Engineer: The target is a BC1872 family protein from Paenibacillus: MTREEILKLEGRLLDAAVAKHVMGWTDFTPIDPDYDFTVRANGRNSNYATSPDGKRTWFPVYHREISSAWEVLNKLIQLGMEINVGFYEKWDCAIDYRGTQYDEQAETAPEAICKASLLAVLGI

Here is the starting nanobody, numbered sequentially along its chain: QVQLVESGGGLVQPGGSLRLSCAASRSSRIILGWGWYRQAPGKERESVASHLIVDMKMYADSVKGRFTISRDNAKNTVYLQMNSLKPEDTAVYYCTTLLAGSRGTSWGQGTQVTVSS

Co-folded model of the target and the binder:
């Protein structure tokens, strides 16, 4: 997989990638990109996973909810990363980790945080 | 758009196995993932398994541990290995792709899976 492919993730697909690779969620059901939350309708059972503390529930809307994106930042800090979030025509999240810088811009701060965190954790 | 061709369905006894294949035509758009859906008579179409480009494999709870999704990038093909099949797995199985910026994808004719003693 490439940096460009990761940067094309959006919506619940982006949330699922962050939940798995950054936040430690496991055992995902298939993602329904038309819904921000798990929807059980007509036999659908989507957007669920097992949280790091063992609860089977929907994973957060990291890409849109700033409180959820803030939890991503706290996780990166626990991993020893240095982080700068700013606004320069667009939102920017810059991560320094072990001598490598991982930067990404987006229209919103939660999106910039999510994409930069994925690049940093995956080392690309 | 991506052209999708499903194959590998058939009639099998309970406890049996089948492997479904889905070949995709070349696309100028980035494929973010692959999905298998199924529809049984009188029921809504439901998602069965997905494979995101970030090496995430995802399964509905009803098939977890029995079904395995995989892909072969060189052949632009995704597979669904179905083991320990049950009568409730009887359905038409469809494959789909998750394209960057796309709203929905083309559906093929599907491939019938029938699990019956």
């Amino acid at each position: 997989m490439t940096r460009e492919e990761i940067l094309k993730l959006e919506g619940r697909l982006l949330d699922a990638a962050v939940a798995k690779h950054v936040m430690g969620w496991t055992d995902f059901t298939p993602i329904d990109p038309d819904y921000d939350f798990t929807v059980r309708a007509n036999g659908r059972n989507s957007n669920y996973a097992t949280s790091p503390d063992g609860k089977r529930t929907w994973f957060p809307v990291y890409h849109r909810e700033i409180s959820s994106a803030w939890e991503v930042l706290n996780k990166l800090i626990q991993l020893g990363m240095e982080i700068n979030v700013g606004f320069y025509e667009k939102w920017d999240c810059a991560i320094d980790y072990r001598g490598t810088q991982y930067d990404e811009q987006a229209e919103t701060a939660p999106e910039a945080i999510c994409k930069a965190s994925l690049l940093a954790v995956l080392g690309i | 758009q991506v052209q999708l061709v499903e194959s590998g369905g058939g009639l099998v006894q309970p406890g049996g196995s089948l492997r479904l294949s889905c070949a995709a035509s070349r696309s100028s758009r980035i494929i973010l993932g692959w999905g298998w859906y199924r529809q049984a008579p009188g029921k809504e179409r439901e998602s069965v398994a997905s494979h995101l480009i970030v090496d995430m494999k995802m399964y509905a709870d009803s098939v977890k541990g029995r079904f395995t999704i995989s892909r072969d990038n060189a052949k632009n093909t995704v597979y669904l290995q179905m083991n320990s099949l049950k009568p409730e797995d009887t359905a038409v199985y469809y494959c789909t792709t998750l394209l960057a910026g796309s709203r929905g994808t083309s559906w093929g004719q599907g491939t019938q899976v029938t699990v019956s003693s």

Analyst: Every structure and effect we discuss is predicted, and none rests on a binding measurement.

Engineer: What does L52W/D55G/L98R/A100L do to the starting design?

Analyst: It is predicted to diminish binding sharply. Originally, binder Leu52 and Leu98 both rest against target Leu13, binder Ala100 meets target Lys8, and binder Asp55 has a backbone hydrogen bond to target Lys20. The variant has no reliable placement on the target. Adding bulk and charge around a nonpolar leucine may be the trouble, but the four changes cannot be separated.

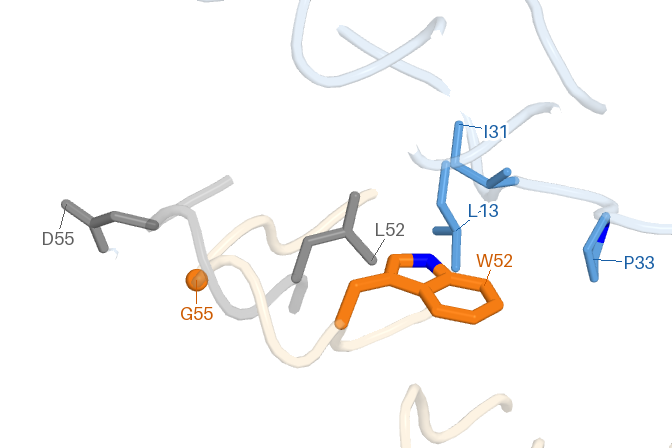
L52W and D55G near target Leu13, Ile31 and Pro33, with old side chains gray, new ones orange and target residues blue. The close-ups each come from a single predicted structure, whose polar contacts are dashed; the text follows the consensus of the predictions, so the two can differ.

Engineer: How about S50R/I53G/Y59F/G101V?

Analyst: That is a much poorer predicted binder. In the starting CDR2, Ser50 sits against target Pro30 and Ile53 against target Glu5. Arginine might crowd the first site, while glycine removes the side chain at the second. The new arrangement is too uncertain to confirm either idea.

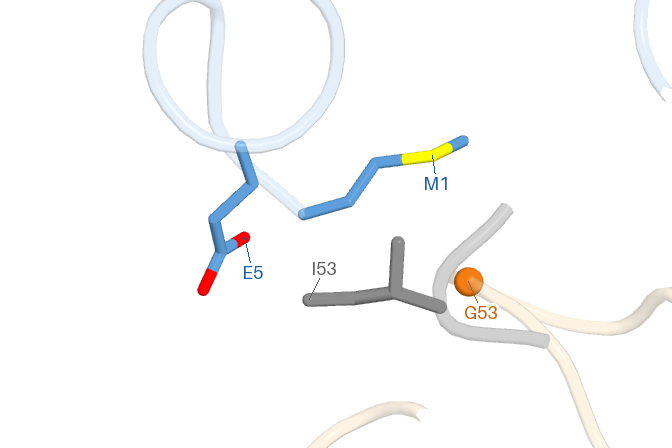
I53G overlaid on the earlier pose, beside target Met1 and Glu5.

Engineer: And M58I/Y59F/G101W?

Analyst: Predicted affinity decreases steeply. Binder Met58 lies along the target loop from Phe28 to Ile31, and a branched isoleucine may follow that surface less well than flexible methionine. Tryptophan also adds bulk where binder Gly101 only grazes target Glu10. No dependable pose emerges, so the cause stays open.

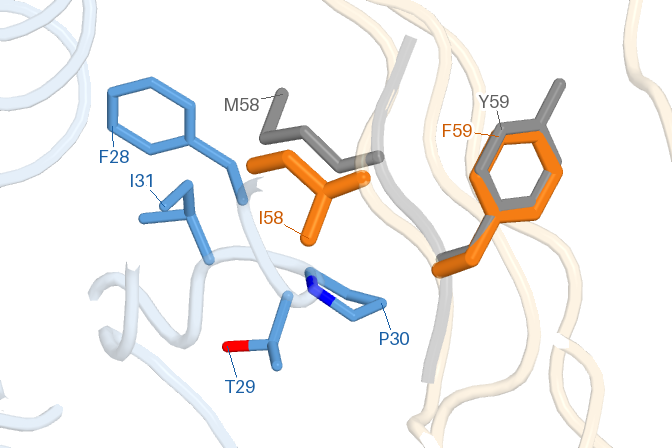
M58I and Y59F overlaid on the earlier pose, along target Phe28, Thr29, Pro30 and Ile31.

Engineer: What happens with Y59L alone?

Analyst: This one change is predicted to diminish binding greatly. Binder Tyr59 shares a backbone-to-backbone hydrogen bond with target Phe28, and the variant cannot be placed with confidence. Leucine has the same backbone groups, so that contact does not explain the loss. The ring may help hold this part of the binder in shape.

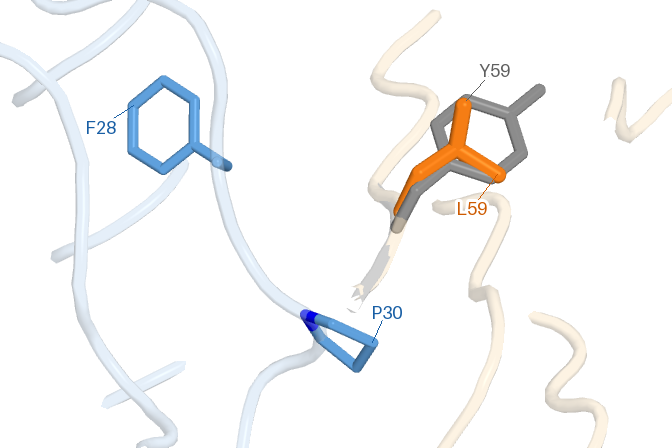
Y59L beside target Phe28 and Pro30.

Engineer: How does S28D/V54I/K57E compare?

Analyst: It is a poorer predicted binder, so the starting design remains the current lead. Like valine, binder Ile54 touches target Met1 and Ala17 and keeps a backbone hydrogen bond to His21, but it trades packing against His21 for Leu9. Binder Ile30 also loses target Glu5. Neither new acidic residue makes a steady contact, although added negative charge could be unwelcome near this acid-rich surface.

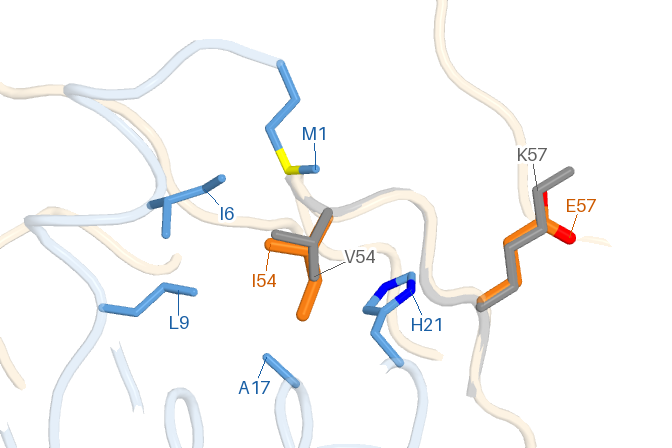
V54I and K57E, shown with target Met1, Leu9, Ala17 and His21.

Engineer: What about L98Y?

Analyst: Predicted affinity increases, and this becomes the current lead. In CDR3, Tyr98 keeps the leucine's contact with target Leu13, reaches target Pro33, and hydrogen bonds to the backbone of target Ile31. Tyrosine seems suited to the spot because its ring covers nonpolar surface while its hydroxyl can meet an exposed backbone group.

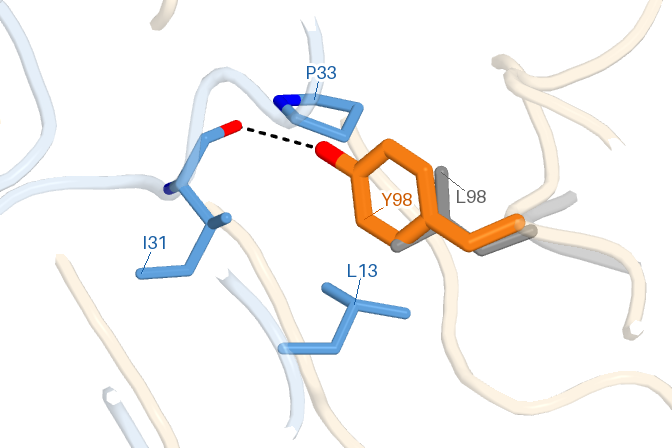
L98Y among target Leu13, Ile31 and Pro33.

Engineer: With Tyr98 carried forward, what does V54I/D55Y/M58L/G101S do?

Analyst: It gives a far poorer predicted binder than the current lead. Three CDR2 contacts are altered together: Val54 with target Met1, Ala17 and His21, Asp55 with target Lys20, and Met58 with target Phe28, Thr29 and Ile31. Their combined fit may be disturbed, but there is no trustworthy pose to show how.

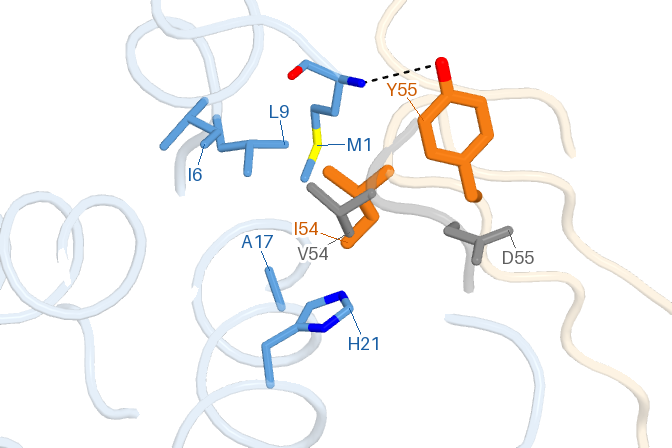
V54I and D55Y near target Met1, Leu9, Ala17 and His21.

Engineer: And V54K/M58I/Y98L?

Analyst: Predicted affinity decreases markedly, and the binder's position becomes uncertain. Returning to Leu98 gives up the tyrosine's ring and hydroxyl. The starting design docks with leucine there, however, so the other changes probably contribute. Binder Lys54 would bring charge beside target Met1 and Ala17, and Ile58 would reshape the contact with the target loop.

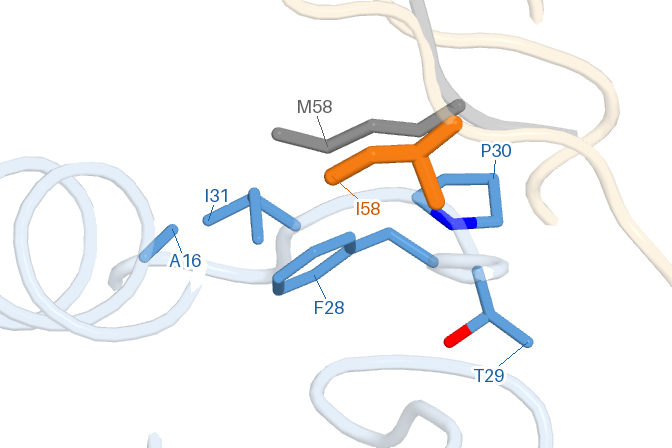
M58I overlaid on the earlier pose, with target Ala16 and Phe28 through Ile31.

Engineer: What comes of Y59W/Y98S/A100P/R103N?

Analyst: The combination is predicted to diminish binding strongly. Binder Trp59 keeps the backbone bond to target Phe28, Pro100 still meets target Lys8, and Asn103 gives up only a glancing contact with target Asp34. Binder Ser98, though, loses target Leu13, Ile31 and Pro33. Serine's short reach is the likeliest cause, though it is not tested alone.

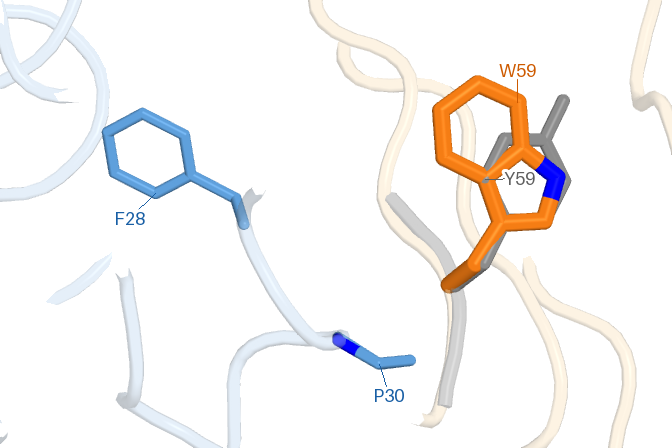
Y59W beside target Phe28 and Pro30.

Engineer: What does Y59H do by itself?

Analyst: Predicted affinity is essentially unchanged, and the current lead keeps Tyr59. Binder His59 preserves the backbone bond to target Phe28. Set against the leucine result, this suggests that a flat aromatic ring is useful here. Phenylalanine and tryptophan appear only alongside other changes, so they do not settle the point.

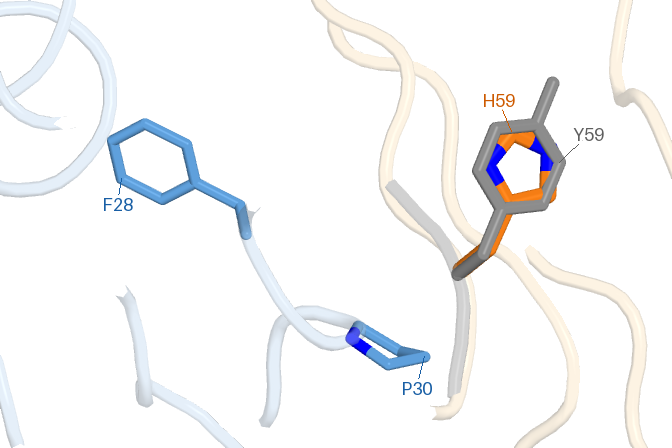
Y59H beside target Phe28 and Pro30.

Engineer: And L32E?

Analyst: That design is a much poorer predicted binder. In CDR1, Leu32 nestles against target Lys8, Leu9 and Leu13, whereas glutamate retains only Leu9 and forms no salt bridge with the lysine. A new salt bridge elsewhere, from binder Glu46 to target Arg44, does not compensate. The site appears to need nonpolar packing, and partly burying a carboxylate is generally costly.

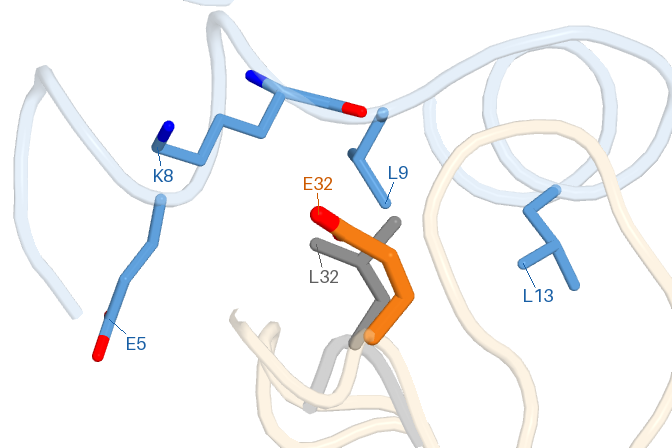
L32E among target Glu5, Lys8, Leu9 and Leu13.

Engineer: How does I53K/D55L/Y98V fare?

Analyst: It is predicted to diminish binding severely. Binder Ile53 touches target Glu5, so lysine might seem a natural partner, but no credible pose supports that pairing. Leucine replaces the binder aspartate near target Lys20, and Val98 lacks the tyrosine's reach and hydroxyl. Any of these could contribute.

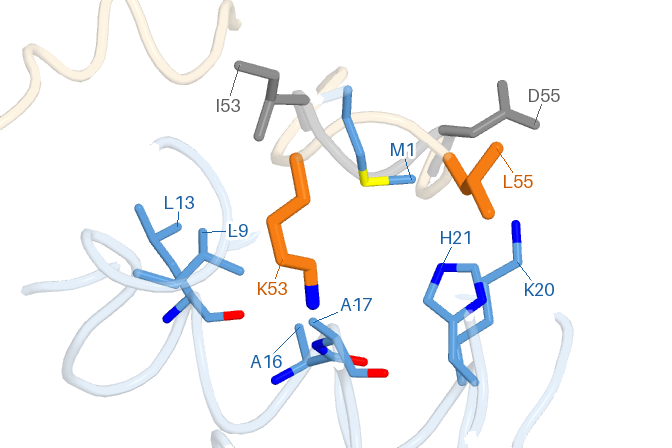
I53K and D55L overlaid on the earlier pose, near target Met1, Leu9, Leu13, Lys20 and His21.

Engineer: What about G33W/I53V/T105S?

Analyst: These changes are predicted to boost binding, and all three enter the current lead. Binder Gly33 has no steady contact, but Trp33 lies against target Leu13, Ile31 and Pro33 and hydrogen bonds to the Ile31 backbone. Binder Val53 still meets target Glu5, and Ser105 only brushes target Pro33 and Asp34. The indole filling unused space is a plausible explanation, though no design isolates it.

Other contacts shift too. Binder Tyr98 gains a hydrogen bond to target Glu10, and binder Tyr37 one to target Asp32. The binder loses Ile30's packing with target Lys8, Tyr59's backbone bond to target Phe28, and Asp61's salt bridge to target Arg56.

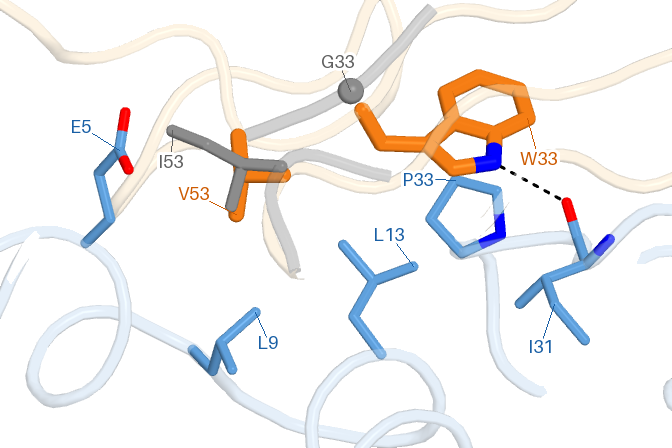
I53V and G33W with target Glu5, Leu9, Leu13, Ile31 and Pro33.

Engineer: On that background, what does V54P/M58F/L99Y/G104R do?

Analyst: Predicted affinity increases, making this the current lead. Binder Phe58 keeps the methionine's contacts with target Phe28 and Ile31, and exchanges Thr29 for Lys20 and Pro30. Where binder Gly104 hardly reaches target Asp34, Arg104 forms salt bridges with both Asp32 and Asp34. Binder Tyr99, like the leucine, only skims target Glu10.

Meanwhile, binder Pro54 touches target Thr2 in place of Met1, Ala17 and His21, and binder Asp55 loses its bond to target Lys20. The aromatic packing, the charge pairing or both may outweigh those losses.

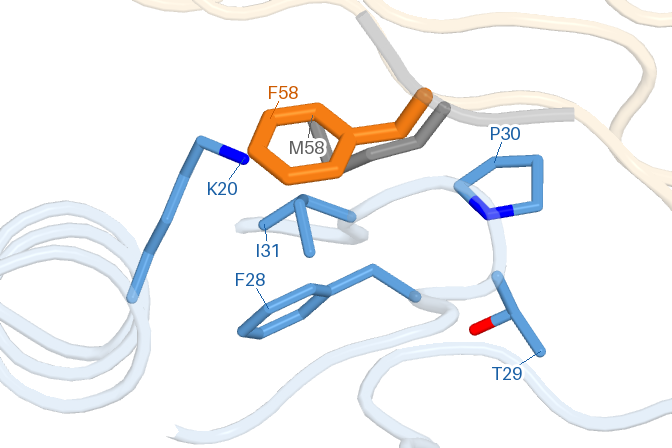
M58F with target Lys20 and Phe28 through Ile31.

Engineer: How does I30T/L52Y/F58L compare with that?

Analyst: It is a far poorer predicted binder. Binder Ile30 leans on target Glu4 and Lys8, while the smaller Thr30 scarcely reaches Lys8. Binder Leu58 picks up target Thr29 but loses Lys20 and Pro30. Binder Tyr52 keeps target Leu9 and Leu13 and adds a hydrogen bond to the Leu13 backbone, yet binder Leu32 loses its own contact with Leu13. One added bond apparently cannot offset the thinner packing.

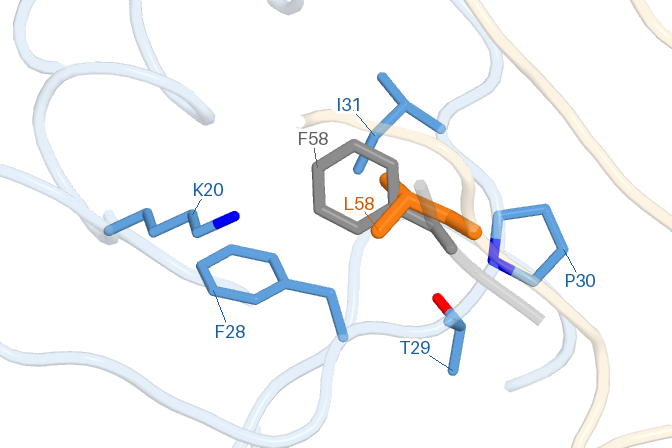
F58L with target Lys20 and Phe28 through Ile31.

Engineer: And L32G/F58H/S102R?

Analyst: Predicted affinity decreases greatly. Binder Gly32 has no side chain to cover target Lys8 and Leu13. Binder His58, smaller and more polar than phenylalanine, touches only target Phe28 and Thr29. Binder Arg102, like the serine, just grazes target Glu10. Lost nonpolar contact at positions 32 and 58 is the probable cause.

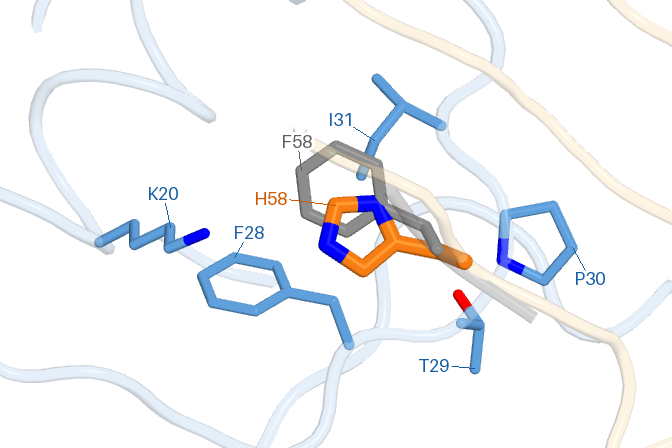
F58H with target Lys20 and Phe28 through Ile31.

Engineer: Which design is best overall?

Analyst: The current lead, carrying G33W/I53V/V54P/M58F/L98Y/L99Y/G104R/T105S, which is a far better predicted binder than the start. Its sequence is: QVQLVESGGGLVQPGGSLRLSCAASRSSRIILWWGWYRQAPGKERESVASHLVPDMKFYADSVKGRFTISRDNAKNTVYLQMNSLKPEDTAVYYCTTYYAGSRRSSWGQGTQVTVSS

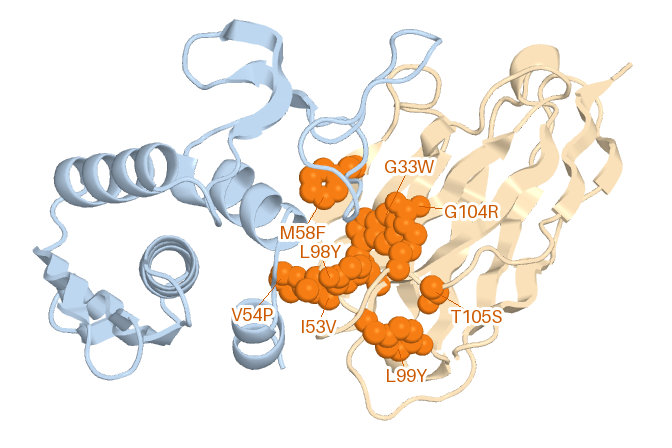
The whole final complex, with the target pale blue, the binder pale orange and side chains that differ from the start as orange spheres.

Engineer: What does this target want from a binder?

Analyst: The predictions favor broad nonpolar coverage of target Leu13 and the loop from Phe28 to Pro33. Binder Leu32 and Leu52 supply aliphatic packing around Leu13, with Ile30 and Val53 against the target's first helix. Binder Trp33 and Tyr98 span target Leu13 and Pro33 with rings that also form hydrogen bonds, while binder Phe58 reaches from the loop to target Lys20. At the edges, the modelled charges are complementary: binder Arg104 pairs with target Asp32 and Asp34, binder Glu46 with target Arg44, and binder Arg71 with target Glu5.

Single changes give the clearest guidance, favoring tyrosine over leucine at binder position 98, leucine over glutamate at 32, and tyrosine or histidine over leucine at 59. More tentatively, the combined changes argue against shrinking the side chains at 30, 32 or 98, and against replacing Phe58 with leucine or histidine. In these predictions, an extra hydrogen bond or salt bridge does not rescue a design that gives up packing on target Leu13.